A lone histidine stood among the glutamates, glutamines and leucines of a mostly helical site on the target, a putative lipoprotein from Geobacteraceae. The binder was a nanobody (VHH). All structures and shifts in binding described here were computed predictions, not experimental observations.

Target sequence: MKKSALLMMLFLALATACSSGEDKSKELFQTAQLEENQNNIEHAKQLYKEIVTKYPKSKLAKQAQERLDSL

Starting nanobody: QVQLVESGGGLVQAGGSLRLSCAASGITSSINRMGWYRQAPGKERELVAGINVRDGSTYYADSVKGRFTISRDNAKNTVYLQMNSLKPEDTAVYYCAALILGDEPKTYWGQGTQVTVSS

Structure prediction before any mutation:
């Protein structure tokens, strides 16, 4: 019981910590893609730049930079 | 599904003010952002203002900064656009939009409300 509860709490804490930066960068990236598809390029650029500057270690940071360079 | 109902449009003299409202209903728990877009005759639809419903951060097109204010009701899922110092070039159909993120990202649109600014 206690070991299982401790493991579940540790697993939950790890999942939360790992997901906060990646979740935020994913939300920004998806928003930027929707804006880009709707031809709102200046807002899309701002969102991609936010990923690169605030979440540079995110899996999406390189992709965000590539979109930013092509716009 | 999400349904969006706009209200508050109309005819106003240049320099005047209008307040647009947009209420979202349906399956609204996945809404990440809400915003206002506008489309003038012969032009593309453009983003005017947006708000992140989770943290309250806002965006404004340069053409409306300092004149328009987007805000959100405490009850949530309702956003407003306060439009001050209106100009004839603000004449357009104004659309509310809700951006849903997650596994199937998409944008939901209202039917639009006409804003006409006479000189």
């Amino acid at each position: 019981m206690k070991k299982s509860a401790l493991l579940m709490m540790l697993f939950l804490a790890l999942a939360t910590a790992c997901s906060s930066g990646e979740d935020k960068s994913k939300e920004l990236f998806q928003t930027a893609q929707l804006e880009e598809n709707q031809n709102n390029i200046e807002h899309a650029k701002q969102l991609y730049k936010e990923i690169v500057t605030k979440y540079p270690k995110s899996k999406l940071a390189k992709q965000a930079q590539e979109r930013l360079d092509s716009l | 599904q999400v349904q969006l109902v706009e209200s508050g449009g109309g005819l106003v003299q240049a320099g005047g003010s209008l307040r647009l409202s947009c209420a979202a209903s349906g399956i609204t728990s996945s809404i990440n952002r809400m915003g206002w877009y506008r489309q003038a005759p012969g032009k593309e639809r453009e983003l005017v203002a947006g708000i992140n419903v989770r943290d309250g951060s806002t965006y404004y097109a340069d053409s409306v900064k300092g004149r328009f204010t987007i805000s959100r009701d405490n009850a949530k899922n309702t956003v407003y656009l306060q439009m001050n110092s209106l100009k004839p070039e603000d004449t357009a159909v104004y659309y509310c939009a809700a951006l849903i993120l997650g596994d199937e990202p998409k944008t939901y649109w209202g039917q639009g409300t006409q804003v006409t600014v006479s000189s």

Residues were numbered sequentially along each chain, not by an antibody scheme. Each trial changed the incumbent, meaning the best nanobody so far, and was compared with it.

Trial 1 changed Arg33 to Tyr in CDR1, where the arginine had rested against the target's Thr31. Predicted affinity was essentially unchanged, and the incumbent stayed. The tyrosine lay against the target's His43 and hydrogen-bonded to it, apparently trading one contact for another of similar worth.

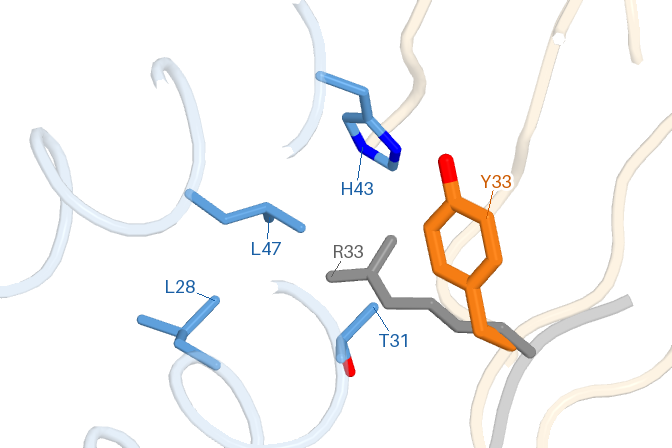
Arg33 to Tyr, with the old side chain gray, the new one orange, and target Leu28, Thr31, His43 and Leu47 blue. Each close-up shows one of several predicted models, with close polar atoms joined by dashes; the description keeps to bonds found in a majority of the models.

Trial 2 changed Asn32 to Val, at a CDR1 position that had only grazed the target's Glu27. Computed binding went down. The variant could not be placed reliably, and so faint an original contact did not explain the loss.

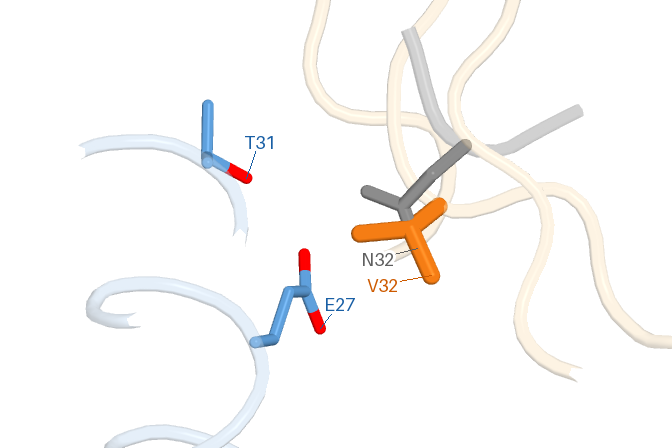
Asn32 to Val, beside target Glu27 and Thr31.

Trial 3 combined Asn32 to Asp, near the target's Glu27, with Thr107 to Phe in CDR3, where the threonine had hydrogen-bonded to the target's Gln38. Predicted affinity decreased sharply, and no dependable structure emerged. Repulsion between acids or loss of the hydrogen bond could have been responsible.

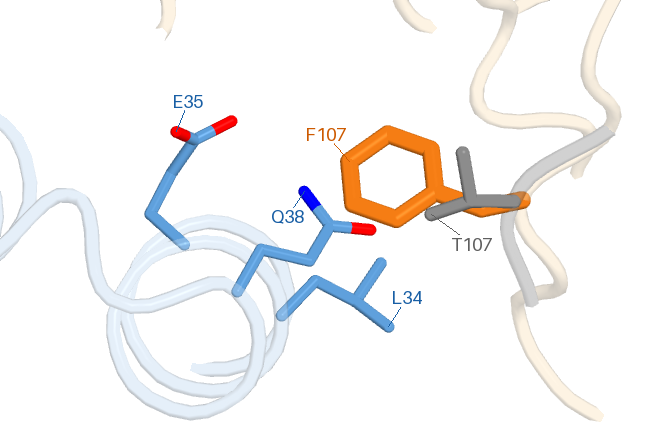
Thr107 to Phe, overlaid on the incumbent's pose, with target Leu34, Glu35 and Gln38.

Trial 4 changed Leu101 to Phe in CDR3. The leucine had lain against the target's Glu27 and Gln30. The change was predicted to be harmful. The ring's position was uncertain, but it may have been too bulky for this stretch of helix.

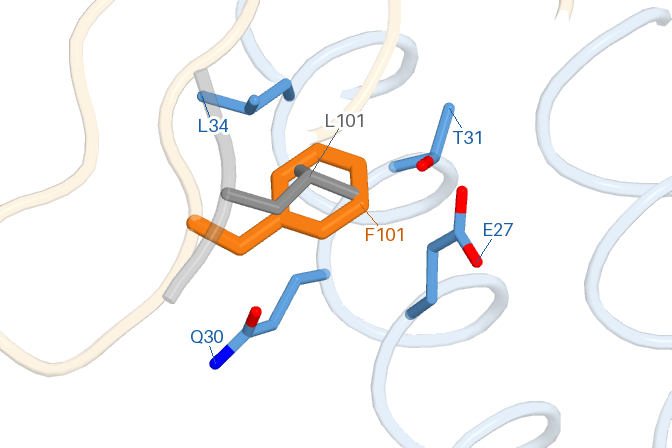
Leu101 to Phe, with target Glu27, Gln30, Thr31 and Leu34.

In trial 5, Tyr59 to Lys replaced a CDR2 ring that had leaned on the target's His43 and Gln46. Computed binding went down steeply, leaving the binding mode unclear. A flexible, charged chain probably could not replace the broad face of the ring.

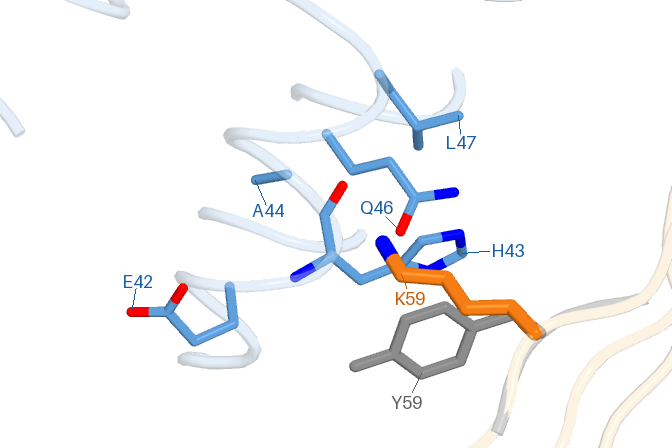
Tyr59 to Lys, overlaid on the incumbent's pose, with target Glu42, His43 and Gln46.

Trial 6 paired Arg33 to His with Tyr59 to Glu. On the target, the arginine had touched Thr31, and the tyrosine His43 and Gln46. The pair was predicted to be very harmful and gave no trustworthy pose. Losing the tyrosine ring was a plausible cause, though the histidine's share was unknown.

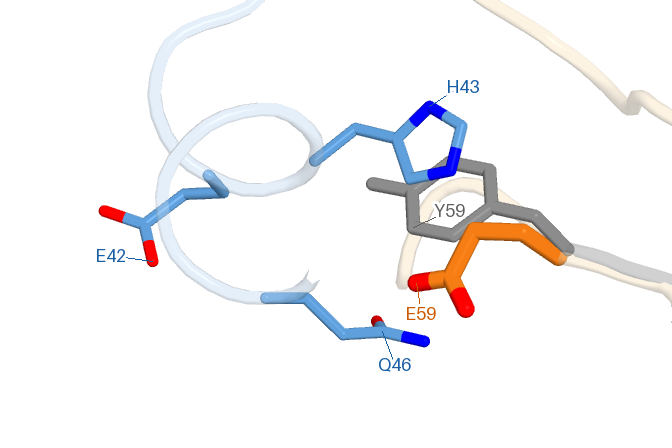
Tyr59 to Glu, overlaid on the incumbent's pose, with target Glu42, His43 and Gln46.

Trial 7 joined Arg33 to Tyr with Leu101 to Val. The arginine had met the target's Thr31, and the leucine its Glu27 and Gln30. Predicted affinity increased greatly, and both changes entered the incumbent. Tyr33 contacted the target's Thr31 and His43, hydrogen-bonding to the latter, while Val101 kept the leucine's partners. Elsewhere, binder Asn32 gained a hydrogen bond to target Thr31, binder Leu99 reached target Glu35, and binder Asp55 came near the like charge of target Glu50. Since the tyrosine alone had made no difference, the gain came from the valine or from the combination. The shorter side chain may have let the loops settle closer to the helix.

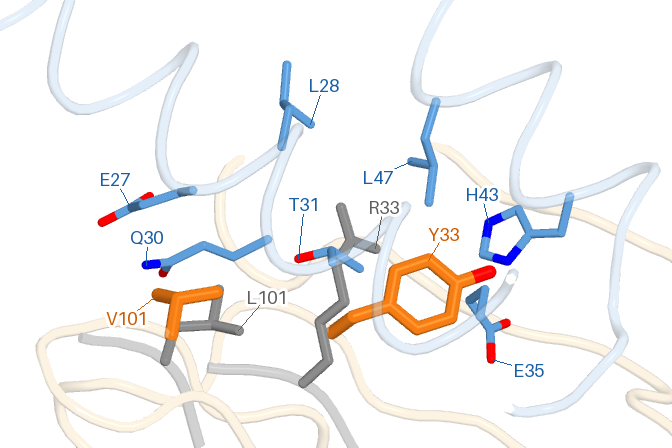
Leu101 to Val and Arg33 to Tyr, with target Glu27, Gln30, Thr31 and His43.

Trial 8 changed Tyr59 to Gly and, in CDR3, Pro105 to Ile. The tyrosine had sat against the target's His43, and the proline against its Gln30 and Leu34. Computed binding went far down, and the new contacts could not be assigned. Both changes removed a ring and allowed more backbone freedom, so either might have loosened the fit.

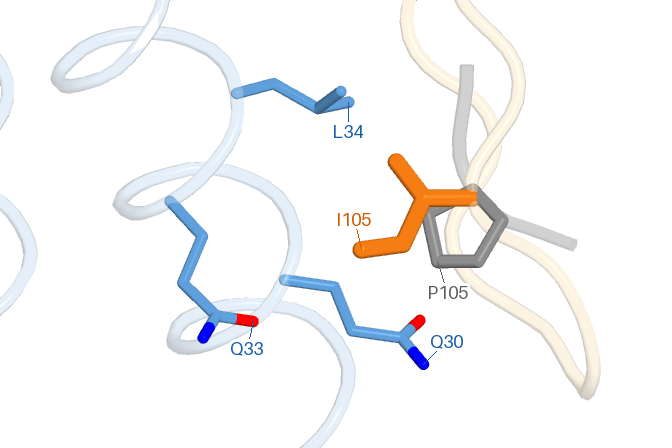
Pro105 to Ile, overlaid on the incumbent's pose, with target Gln30, Gln33 and Leu34.

Trial 9 changed Tyr33 to Phe, keeping the ring that had touched the target's Thr31 and His43 but removing the hydroxyl that had bonded to that histidine. A large decrease in predicted affinity followed. No reliable pose was found, but the result suggested that the hydroxyl mattered in these polar surroundings.

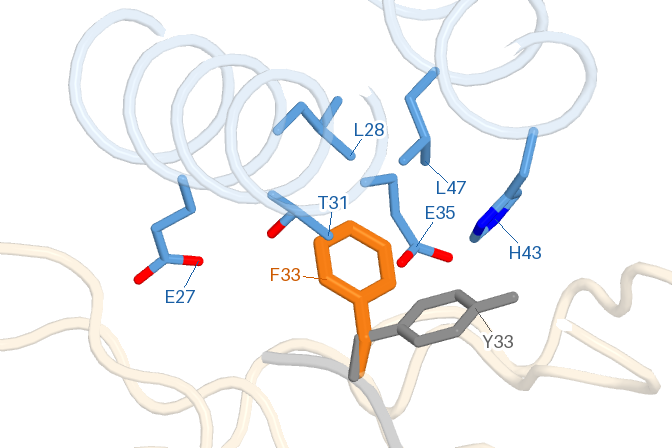
Tyr33 to Phe, overlaid on the incumbent's pose, with target Thr31, Glu35 and His43.

Trial 10 changed Asn52 to Arg in CDR2, where the asparagine had merely brushed the target's Leu28. The change was predicted to be helpful and was carried forward. Arg52 formed a salt bridge with the target's Glu50, and the binder's Asp55 no longer sat close to that acid. The framework's Glu44 also regained a hydrogen bond to the target's Asn39. The long, positive side chain probably turned a site of repulsion into one of attraction.

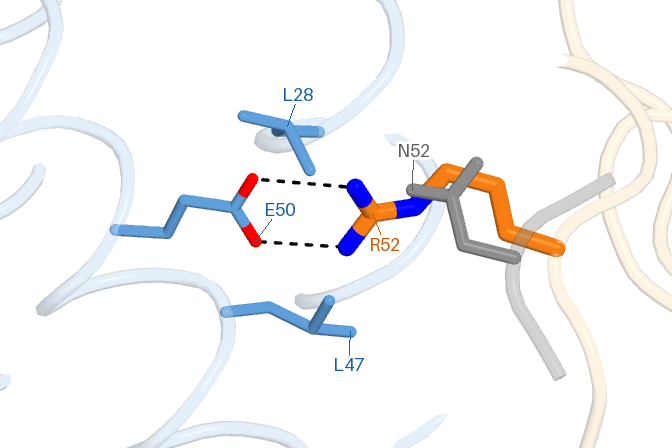
Asn52 to Arg, with target Leu28, Leu47 and Glu50.

Trial 11 combined Asn32 to Asp with Lys106 to Glu in CDR3. The asparagine had hydrogen-bonded to the target's Thr31, while the lysine had scarcely reached its Leu34. Predicted affinity decreased by a wide margin, with the geometry left in doubt. Added negative charge likely suited this acidic site poorly, although neither change was tested alone.

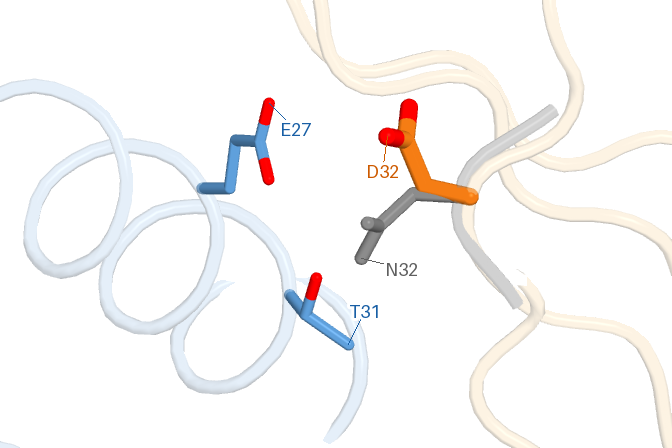
Asn32 to Asp, overlaid on the incumbent's pose, with target Glu27 and Thr31.

Trial 12 repeated Asn32 to Val, this time replacing an asparagine that had hydrogen-bonded to the target's Thr31. Computed binding went up, and the variant became the incumbent. Val32 nestled against the target's Glu27. The same change had been unfavorable in the starting design, so the binder's intervening Tyr33, Val101 and Arg52 had presumably altered how CDR1 met the helix.

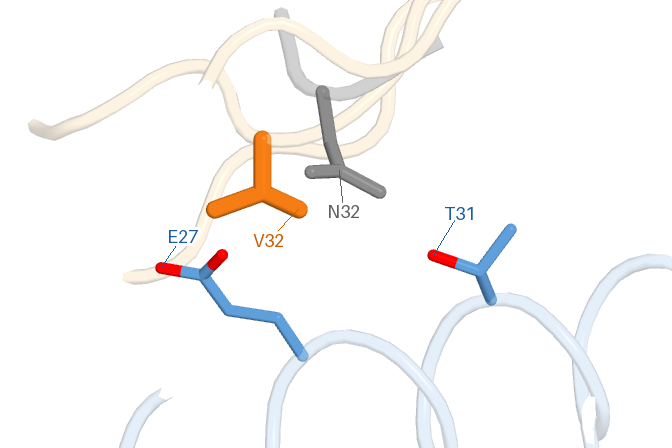
Asn32 to Val, with target Glu27 and Thr31.

Trial 13 changed Arg54 to Leu and Tyr59 to Ile, both in CDR2. The arginine had lain along the target's Lys24 and formed a salt bridge with its Glu27, while the tyrosine had covered its His43 and Gln46. Together they were predicted to be severely harmful. The variant had no convincing pose, and the loss of the charge pair, the ring or both could have been the cause.

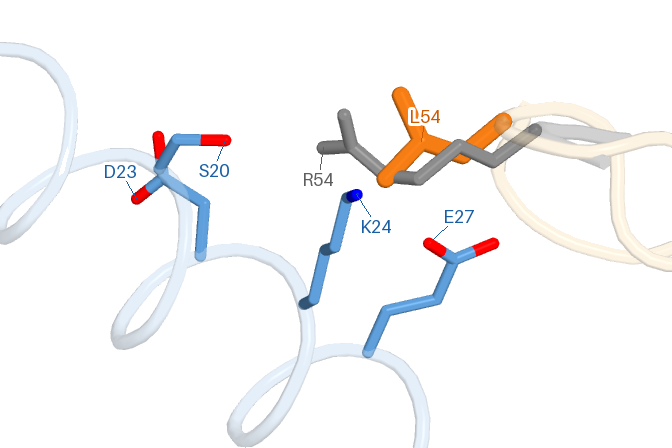
Arg54 to Leu, with target Asp23, Lys24 and Glu27.

Trial 14 changed Tyr59 to Met, again at the ring facing the target's His43 and Gln46. Computed binding went down heavily. The methionine only skimmed that histidine, and a new hydrogen bond from binder Tyr33 to target Glu35 did not compensate. Hydrophobicity alone seemed a poor substitute for a flat aromatic surface.

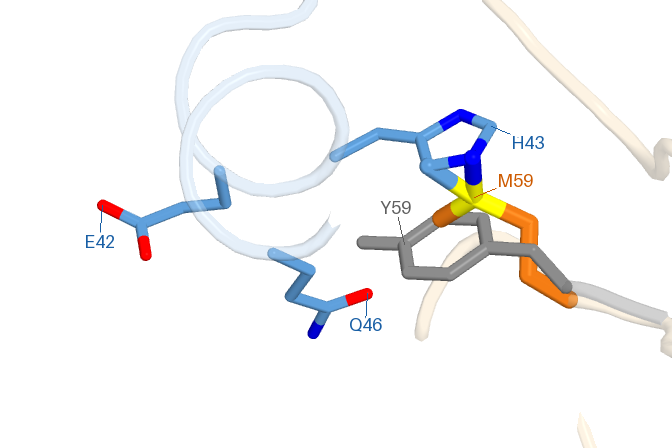
Tyr59 to Met, with target Glu42, His43 and Gln46.

In trial 15, Arg54 to Val replaced the residue that had touched the target's Lys24 and paired with its Glu27. Predicted affinity decreased. The valine made only glancing contact with the glutamate, and probably lacked both the reach and the charge this position called for.

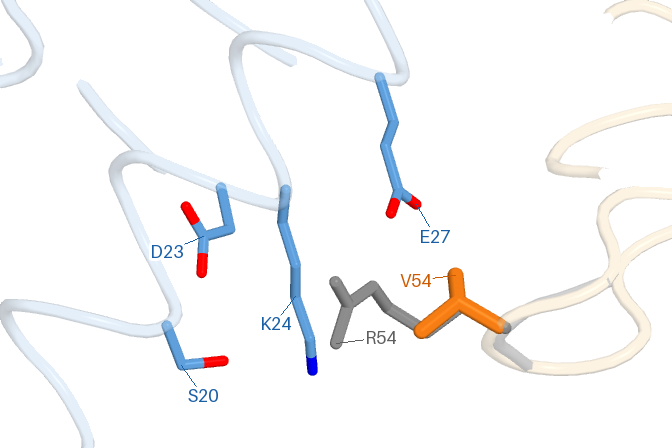
Arg54 to Val, with target Asp23, Lys24 and Glu27.

Trial 16 changed Tyr33 to Leu. By then the tyrosine was resting against the target's Thr31, Leu34 and His43, without its earlier hydrogen bond. The change was predicted to be harmful. The leucine hardly reached target Thr31 and His43, and binder Arg54 lost contact with target Lys24, although the framework's Tyr37 gained hydrogen bonds to target Gln38 and Asn40. The smaller side chain likely failed to span the surface that the tyrosine had covered.

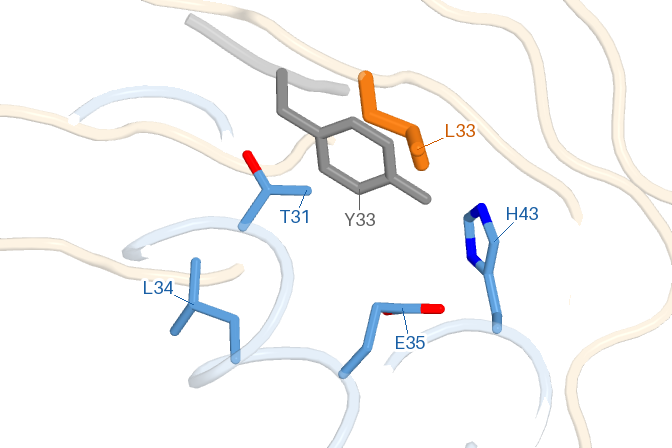
Tyr33 to Leu, with target Thr31, Leu34, Glu35 and His43.

The best design was the incumbent from trial 12, carrying Asn32 to Val, Arg33 to Tyr, Asn52 to Arg and Leu101 to Val. Its predicted affinity was far above that of the start, and its interface was modelled with moderate confidence.

Final nanobody: QVQLVESGGGLVQAGGSLRLSCAASGITSSIVYMGWYRQAPGKERELVAGIRVRDGSTYYADSVKGRFTISRDNAKNTVYLQMNSLKPEDTAVYYCAALIVGDEPKTYWGQGTQVTVSS

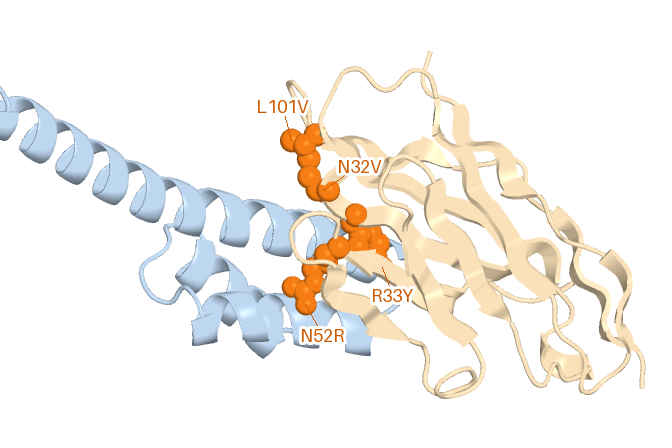
The whole final complex, with the target pale blue, the binder pale orange and the side chains that differ from the start as orange spheres.

Overall, the predictions favored tyrosines at binder positions 33 and 59, both against the target's His43, and arginines at 52 and 54, paired with the target's Glu50 and Glu27. They also favored compact valines at binder positions 101 and 32, though the first was tested only alongside Tyr33 and the second helped only after other changes. The binder's Leu99, Pro105 and Thr107 covered the target's Gln30, Thr31 and Leu34, while its framework Tyr37, Arg45, Leu47 and Trp109 met the target from Glu35 to His43, but none of these was varied alone. The predictions argued against replacing either key tyrosine, even with phenylalanine at 33, against a hydrophobic residue at 54 or a bulky ring at 101, and, on the evidence of paired changes only, against adding acids opposite this already acidic surface.